# A minibinder against a cobalamin biosynthesis protein

The target, from uncultured Pelagimonas sp.: MERHPMKVVGVGYRSGAGMSALKDAVDTAGTGAEAIAVSDHKTDLAAVTDLATTLKIPLITVSQVDLEKQTTLTQSPRQQERFGVGSLAEAVALAAAGPNARLLGPRVISSCGMATAAFAEGHTP

The starting binder: MSKEEYFELYYRPARRQFGISKEEFEKLTLEHAKLIGINLEFKSDKERVTFYTNTHKFIRDVLKKRQ

Predicted structure:
Amino acid sequence: MERHPMKVVGVGYRSGAGMSALKDAVDTAGTGAEAIAVSDHKTDLAAVTDLATTLKIPLITVSQVDLEKQTTLTQSPRQQERFGVGSLAEAVALAAAGPNARLLGPRVISSCGMATAAFAEGHTP
Amino acid sequence: MSKEEYFELYYRPARRQFGISKEEFEKLTLEHAKLIGINLEFKSDKERVTFYTNTHKFIRDVLKKRQ
Repeated sequence: MERHPMKVVGVGYRSGAGMSALKDAVDTAGTGAEAIAVSDHKTDLAAVTDLATTLKIPLITVSQVDLEKQTTLTQSPRQQERFGVGSLAEAVALAAAGPNARLLGPRVISSCGMATAAFAEGHTP
Repeated sequence: MSKEEYFELYYRPARRQFGISKEEFEKLTLEHAKLIGINLEFKSDKERVTFYTNTHKFIRDVLKKRQ
């Protein structure tokens, strides 16, 4: 079975972050995202929806259960040593990219400090 | 972007995350639209993105209940 991994950018942001902060973080973190992912508990989606619309890629959400699984996994001593994951954006990206996901780099913080982004790539069955 | 292109754009993550066929994705998308009382005629790309983002969550929740 030939696999075409899905490259996902996971984002986190503070209340009031604008699309420019999100775009700054995403552009700095990498290129070629096939989807933007956010945590399911985010209630203000206006800016990230604007970004997904502008980039013409899907915006998807990650459930709290799946997010918690990534946080626990990535904070184990072994995972922390290998991947250095310790942020919401990284956990969201890994969860959205599916099983066998790997981070493509560390999280990035926008210059204003209000947005974070991380890229992950994986294979889905 | 056309409505057909948005359908395909959002089928991609649904297939990868839920393993459903395009036909099941369409059926669940229409079920969601009916449930929330909309007719899939959007005035902007932003409204369409909002609908499909919520549809992805709806499908995830429906499939979880079927377990």

The site on this cobalamin biosynthesis protein centred on a strand, Leu59 to Val62, with exposed backbone groups. Target Met6, Pro58 and Ile60 formed a nonpolar patch under the binder's first helix, while its third helix reached target Asp40 and Asp50.

All structures and outcomes here were predicted, and none was measured. Residues belong to the binder unless marked as the target's, and each round began from, and was compared with, the best design so far.

## Round 1: Leu9→Phe/Arg60→Trp

Leu9 rested against target Ile57 and Pro58, while Arg60 formed a salt bridge with target Asp40 and hydrogen bonds with target Thr61. Predicted binding became much weaker. No reliable arrangement of the complex emerged. Tryptophan cannot replace arginine's charge, although the bulk of either ring may also have mattered.

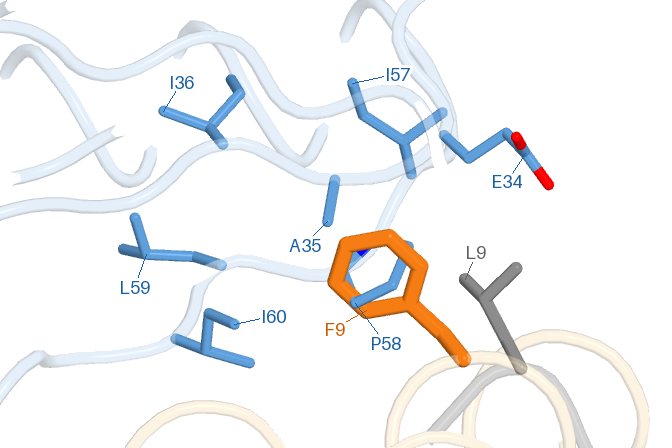
Leu9→Phe overlaid on the earlier pose near target Ile57 and Pro58, with the old side chain gray, the new orange and target residues blue. Each close-up shows one of several predicted models, with close polar atoms joined by dashes; the text goes by what most predictions agree on, which may be fewer bonds.

## Round 2: Pro13→Val/Lys46→Asp

Pro13 sat on the nonpolar patch, and Lys46 paired with target Asp50. The mutations left predicted binding far weaker. The binder could not be placed with confidence. Aspartate might repel target Asp50, and valine might reshape the first helix.

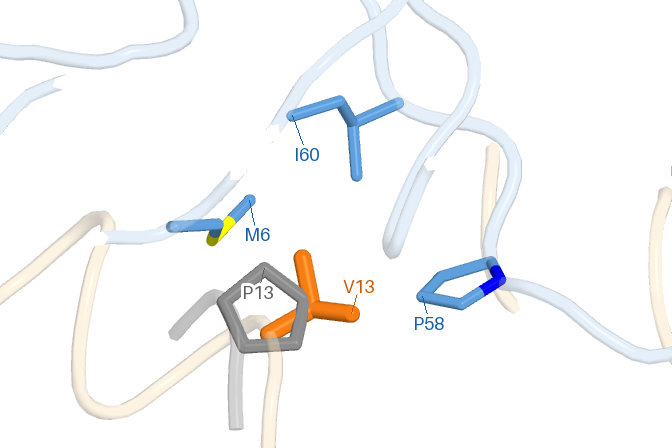
Pro13→Val overlaid on the earlier pose beside target Met6, Pro58 and Ile60.

## Round 3: Lys46→Leu/Arg60→Gln

Lys46 and Arg60 formed salt bridges with target Asp50 and Asp40, respectively. Much weaker predicted binding followed. Leu46 lay against target Ala46 and Thr49, while Gln60 only grazed target Asp66. Losing both charge pairs was the likely cause.

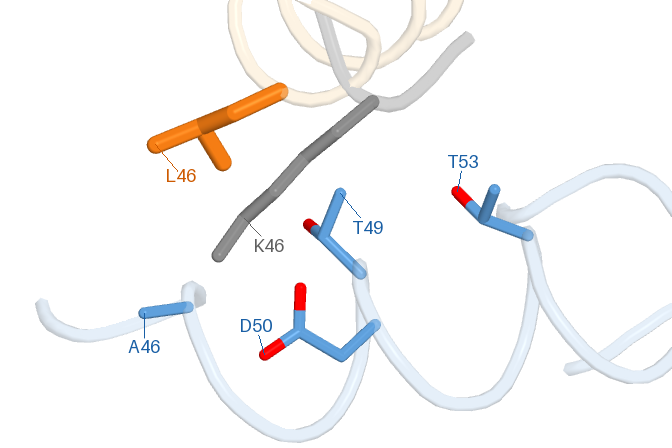
Lys46→Leu beside target Ala46, Thr49 and Asp50.

## Round 4: Leu9→Gln/Thr53→Trp

Leu9 touched target Ile57 and Pro58, and binder Thr53 hydrogen-bonded to the backbone of target Leu59. Predicted binding was weaker. Gln9 bonded to the backbone of target Lys56, and Trp53 spread over the strand, but neither Trp53 nor Tyr10 bonded to target Leu59. Broader packing apparently could not compensate.

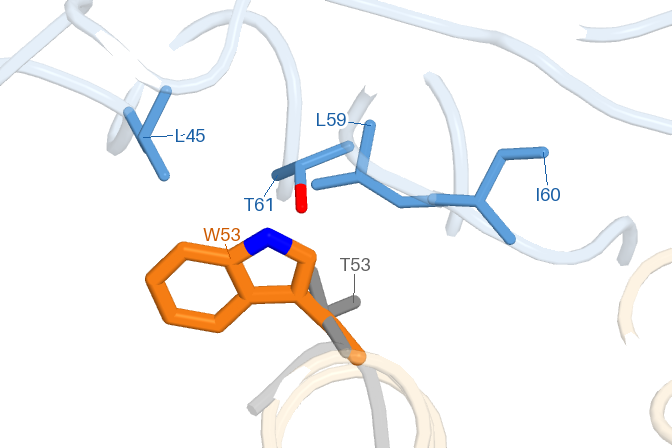
Thr53→Trp with target Leu45, Leu59, Ile60 and Thr61.

## Round 5: Pro13→Gly/Lys57→Arg

Pro13 covered the nonpolar patch, and Lys57 leaned on target Asp40. This pair made predicted binding far weaker. Arg57 gained a salt bridge with that aspartate, but Gly13 held no lasting contact, and Gln17 and Arg60 lost bonds to the target backbone. Removing the proline ring may have unseated the binder.

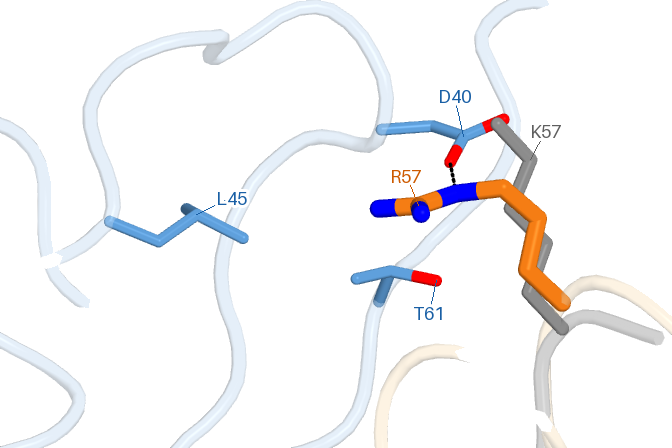
Lys57→Arg near target Asp40, Leu45 and Thr61.

## Round 6: Met1→Leu/His56→Phe

Met1 touched target Lys56, and binder His56 touched target Ile60. Binding was predicted to be weaker. Both replacements kept those partners, offering no direct explanation. Elsewhere, Leu9 left target Ile57 and Gln17 lost its bond to target Ala96, suggesting a shifted fit.

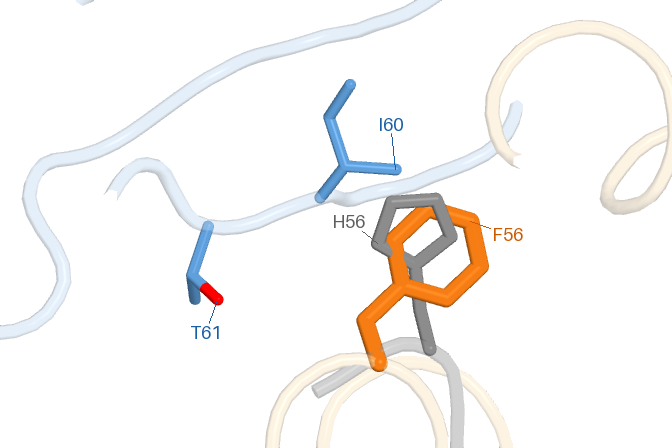
His56→Phe beside target Ile60 and Thr61.

## Round 7: Asp45→Glu/Lys57→Leu

Asp45 grazed target Thr53, while Lys57 met target Asp40. The outcome was much weaker predicted binding. No dependable pose was found, so the cause remained uncertain, though leucine may be a poor neighbour for a carboxylate.

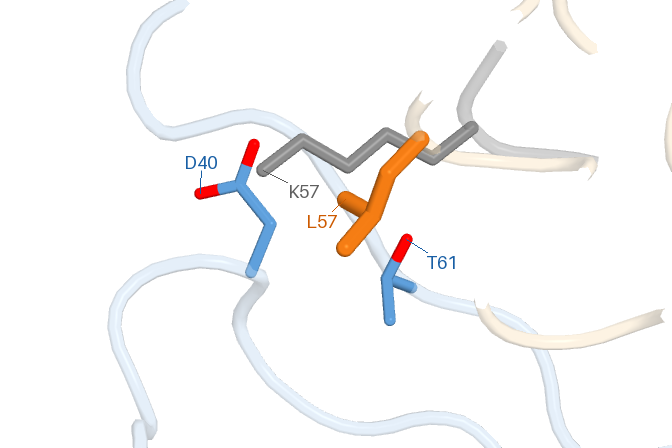
Lys57→Leu with target Asp40 and Thr61.

## Round 8: Arg16→Val/Lys64→Arg

Arg16 paired with target Glu34, bonded to the backbone of target His4 and touched target Met6 and Thr124. Lys64 had no stable partner. Predicted binding grew stronger, and both mutations were carried forward.

Val16 kept the contact with target Met6, while Arg12 took over the salt bridge and Gln17 added a backbone bond to target Ala95. Arg64 hydrogen-bonded to target Ser63 and paired with target Asp66. Its broad guanidinium group plausibly extended the interface, but neither mutation was tested alone.

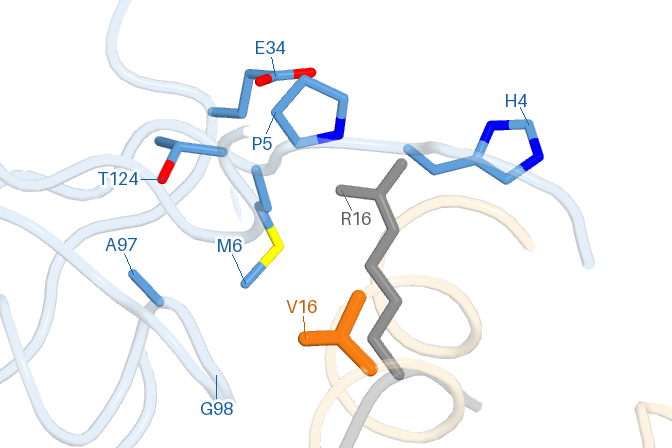
Arg16→Val among target His4, Met6, Glu34 and Thr124.

## Round 9: Gln17→Ile/Lys57→Ser

Gln17 bonded to the backbone of target Ala95 and Ala96, and Lys57 now only brushed target Asp40 and Thr61. Predicted binding was essentially unchanged, and the pair was not kept. Ile17 rested on target Ala96, and Ser57 hydrogen-bonded to target Thr61, perhaps offsetting the lost bonds.

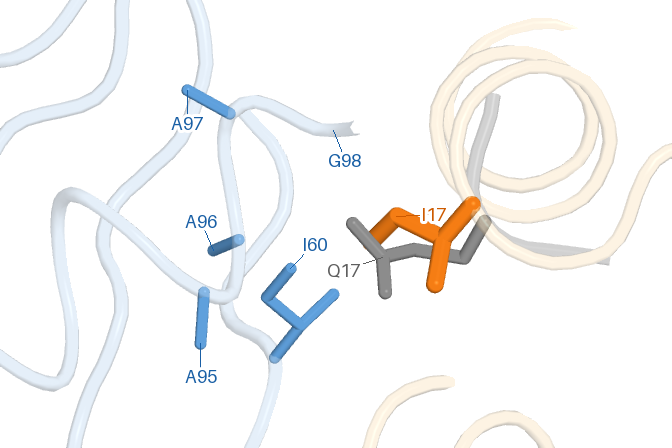
Gln17→Ile near target Ala95 and Ala96.

## Round 10: Leu9→Tyr/Tyr10→Asp

Both original residues lay against target Pro58, and Tyr10 also bonded to the backbone of target Leu59. Predicted binding weakened. Tyr9 and Asp10 made only glancing contacts, suggesting that the nonpolar proline ring had lost useful cover.

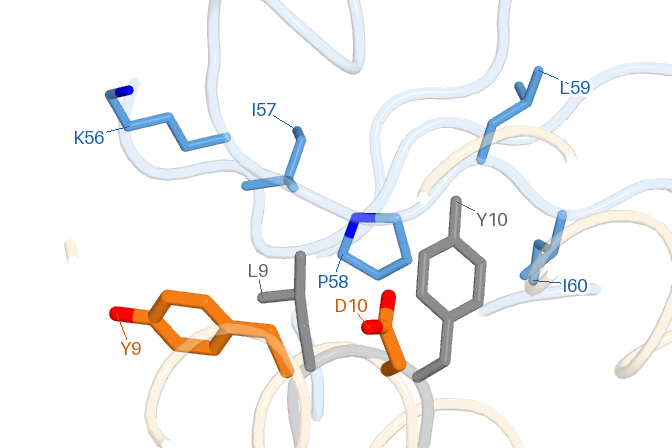
Leu9→Tyr/Tyr10→Asp along target Lys56 to Ile60.

## Round 11: Leu9→Gln/Lys57→Gln

Leu9 contacted target Ile57 and Pro58, while Lys57 skimmed target Asp40 and Thr61. Predicted binding held about level, and neither mutation was retained. Gln9 still covered target Pro58 and bonded to the backbone of target Lys56, while Gln57 stayed peripheral. Tyr10 lost its backbone bond, but Arg60 gained a bond to target Thr61, so the exchanges may have balanced.

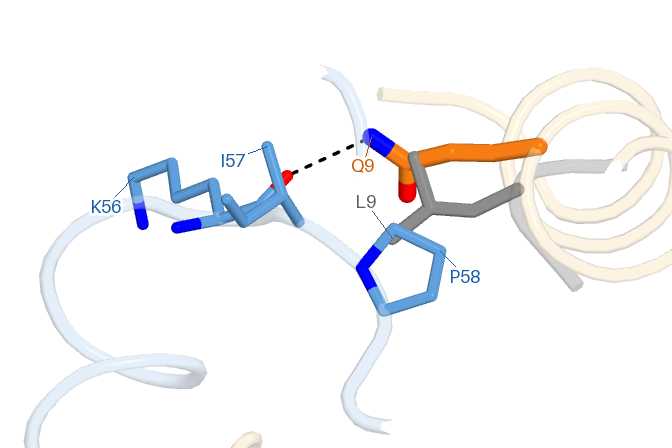
Leu9→Gln beside target Lys56, Ile57 and Pro58.

## Round 12: Tyr6→Phe/Asp45→Lys

Tyr6 and Asp45 both scarcely reached target Thr53. No appreciable change in predicted binding resulted, and the best design so far stood. Phe6 had no steady partner and Lys45 remained marginal, which probably explains why even a charge reversal was tolerated.

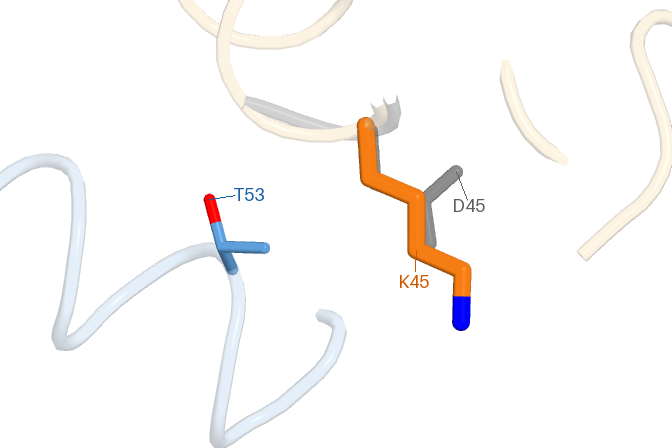
Asp45→Lys near target Thr53.

## Round 13: Leu9→Asp/Val16→Glu

Leu9 lay on target Ile57 and Pro58, and Val16 on target Met6. Predicted binding turned far weaker. Glu16 still touched the methionine, but Asp9 disengaged, and Tyr10 and Gln17 each lost a bond to the target backbone. Carboxylates are costly to strip of water and probably suited this nonpolar surface poorly.

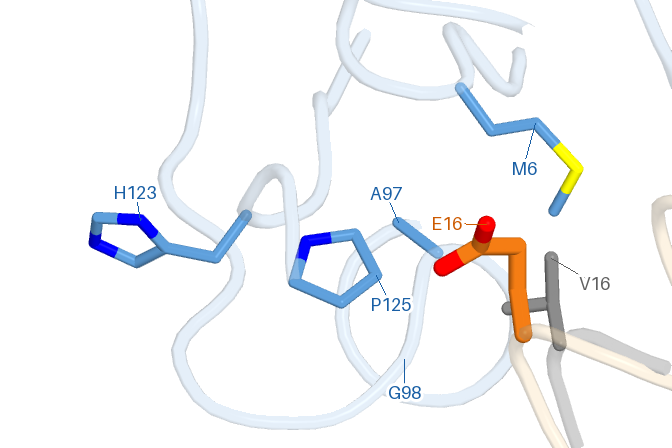
Val16→Glu near target Met6, Ala97 and Gly98.

## Round 14: Tyr10→Met/His56→Phe

Tyr10 engaged target Pro58 and the backbone of target Leu59, while His56 met target Ile60. The variant showed weaker predicted binding. Both replacements preserved the packing, but methionine lacked the hydroxyl for the backbone bond. His56→Phe had also accompanied the decline in round 6, so either mutation could have contributed.

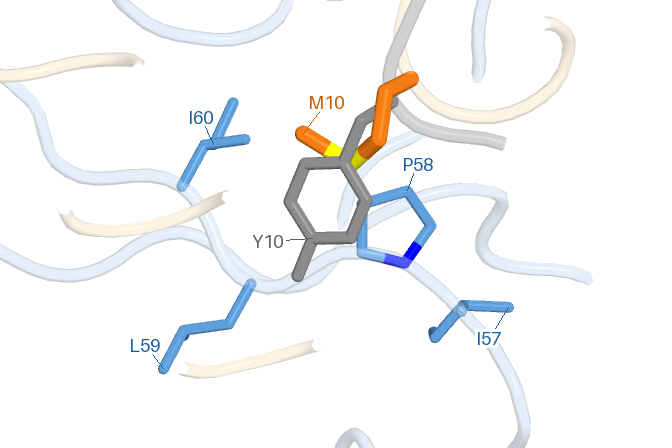
Tyr10→Met beside target Pro58 and Leu59.

## Round 15: Val49→Ala/Arg64→His

Val49 nestled against target Thr49 and Thr53, and Arg64 held target Ser63 and Asp66. Predicted binding was much weaker. Ala49 hardly reached the threonines, His64 found no steady partner, and Met1 and Leu9 lost their packing. Although Tyr52 gained contacts, the shorter side chains probably loosened the third helix at two separate points.

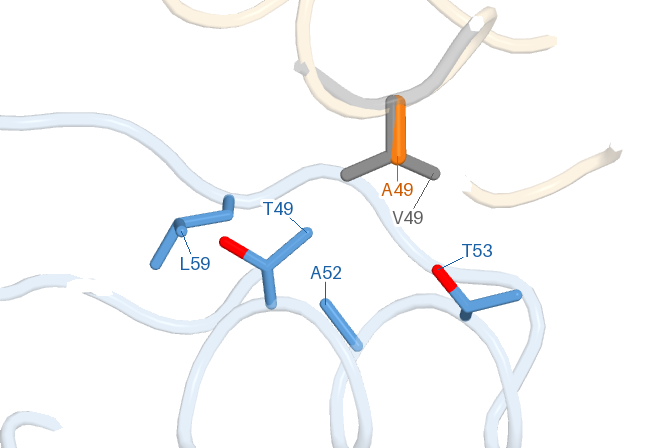
Val49→Ala facing target Thr49 and Thr53.

## Round 16: Met1→Phe/Arg64→Gly

Met1 leaned on target Lys56, while Arg64 engaged target Ser63 and Asp66. These mutations gave weaker predicted binding. Phe1 kept its neighbour, whereas Gly64 lost both, pointing to the missing arginine, or glycine's flexibility in a helix, as the likelier cause.

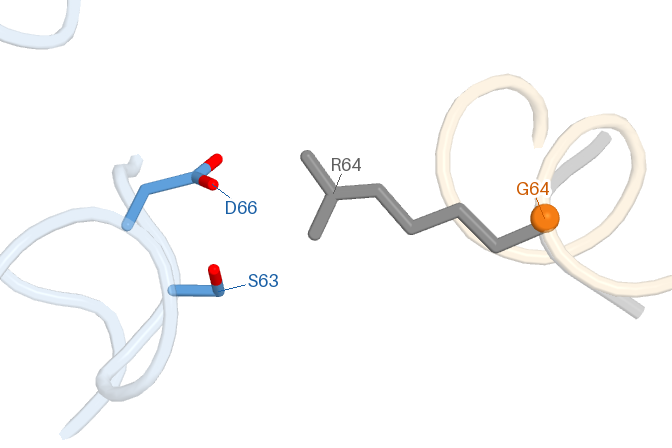
Arg64→Gly with target Ser63 and Asp66.

## Round 17: Tyr6→Trp/Lys46→Arg

Tyr6 only brushed target Thr53, while Lys46 touched target Thr49 and paired with target Asp50. Predicted binding was stronger, and both mutations were kept. Trp6 lay against target Lys56 and Ile57, although Leu9 left the latter. Arg46 preserved lysine's contacts and added a bond to the backbone of target Ala46. The larger ring and the extra hydrogen-bond donors may both have helped.

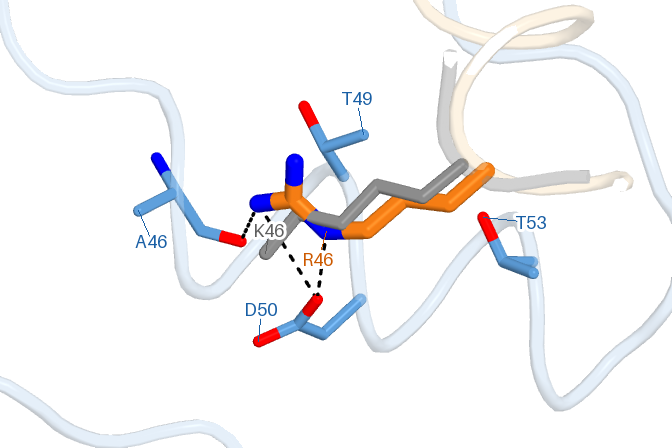
Lys46→Arg beside target Ala46, Thr49 and Asp50.

## The final design

The best design overall carried Tyr6→Trp/Arg16→Val/Lys46→Arg/Lys64→Arg, with a confidently modelled interface and stronger predicted binding than the start.

Its sequence: MSKEEWFELYYRPARVQFGISKEEFEKLTLEHAKLIGINLEFKSDRERVTFYTNTHKFIRDVLRKRQ

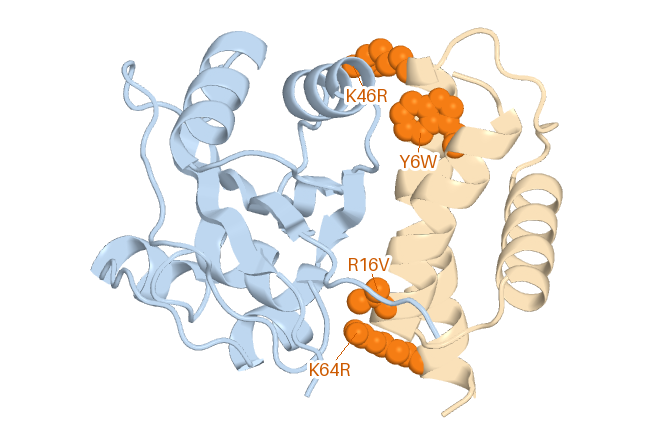
The final complex, with the target pale blue, the binder pale orange and the mutated side chains as orange spheres.

## What this target wants

The predictions favored a nonpolar centre with charge pairs around it, although paired mutations left individual preferences inferred. Trp6, Tyr10, Pro13, Val16 and His56 covered the surface around target Met6, Ile57, Pro58 and Ile60, while Val49 fitted against target Thr49 and Thr53. The hydroxyl-bearing Tyr10 and binder Thr53 suited the exposed backbone of target Leu59. Arginines at 12, 46, 60 and 64 met target Glu34, Asp50, Asp40 and Asp66, respectively.

Gln9, Ile17, Lys45 and a neutral polar residue at 57 were tolerated in the pairs tried. The predictions disfavored designs that placed acids against the nonpolar patch, replaced Pro13 or Tyr10, put aromatic rings at 9 or 53 or phenylalanine at 56, or gave up the positive charge at 46, 60 or 64.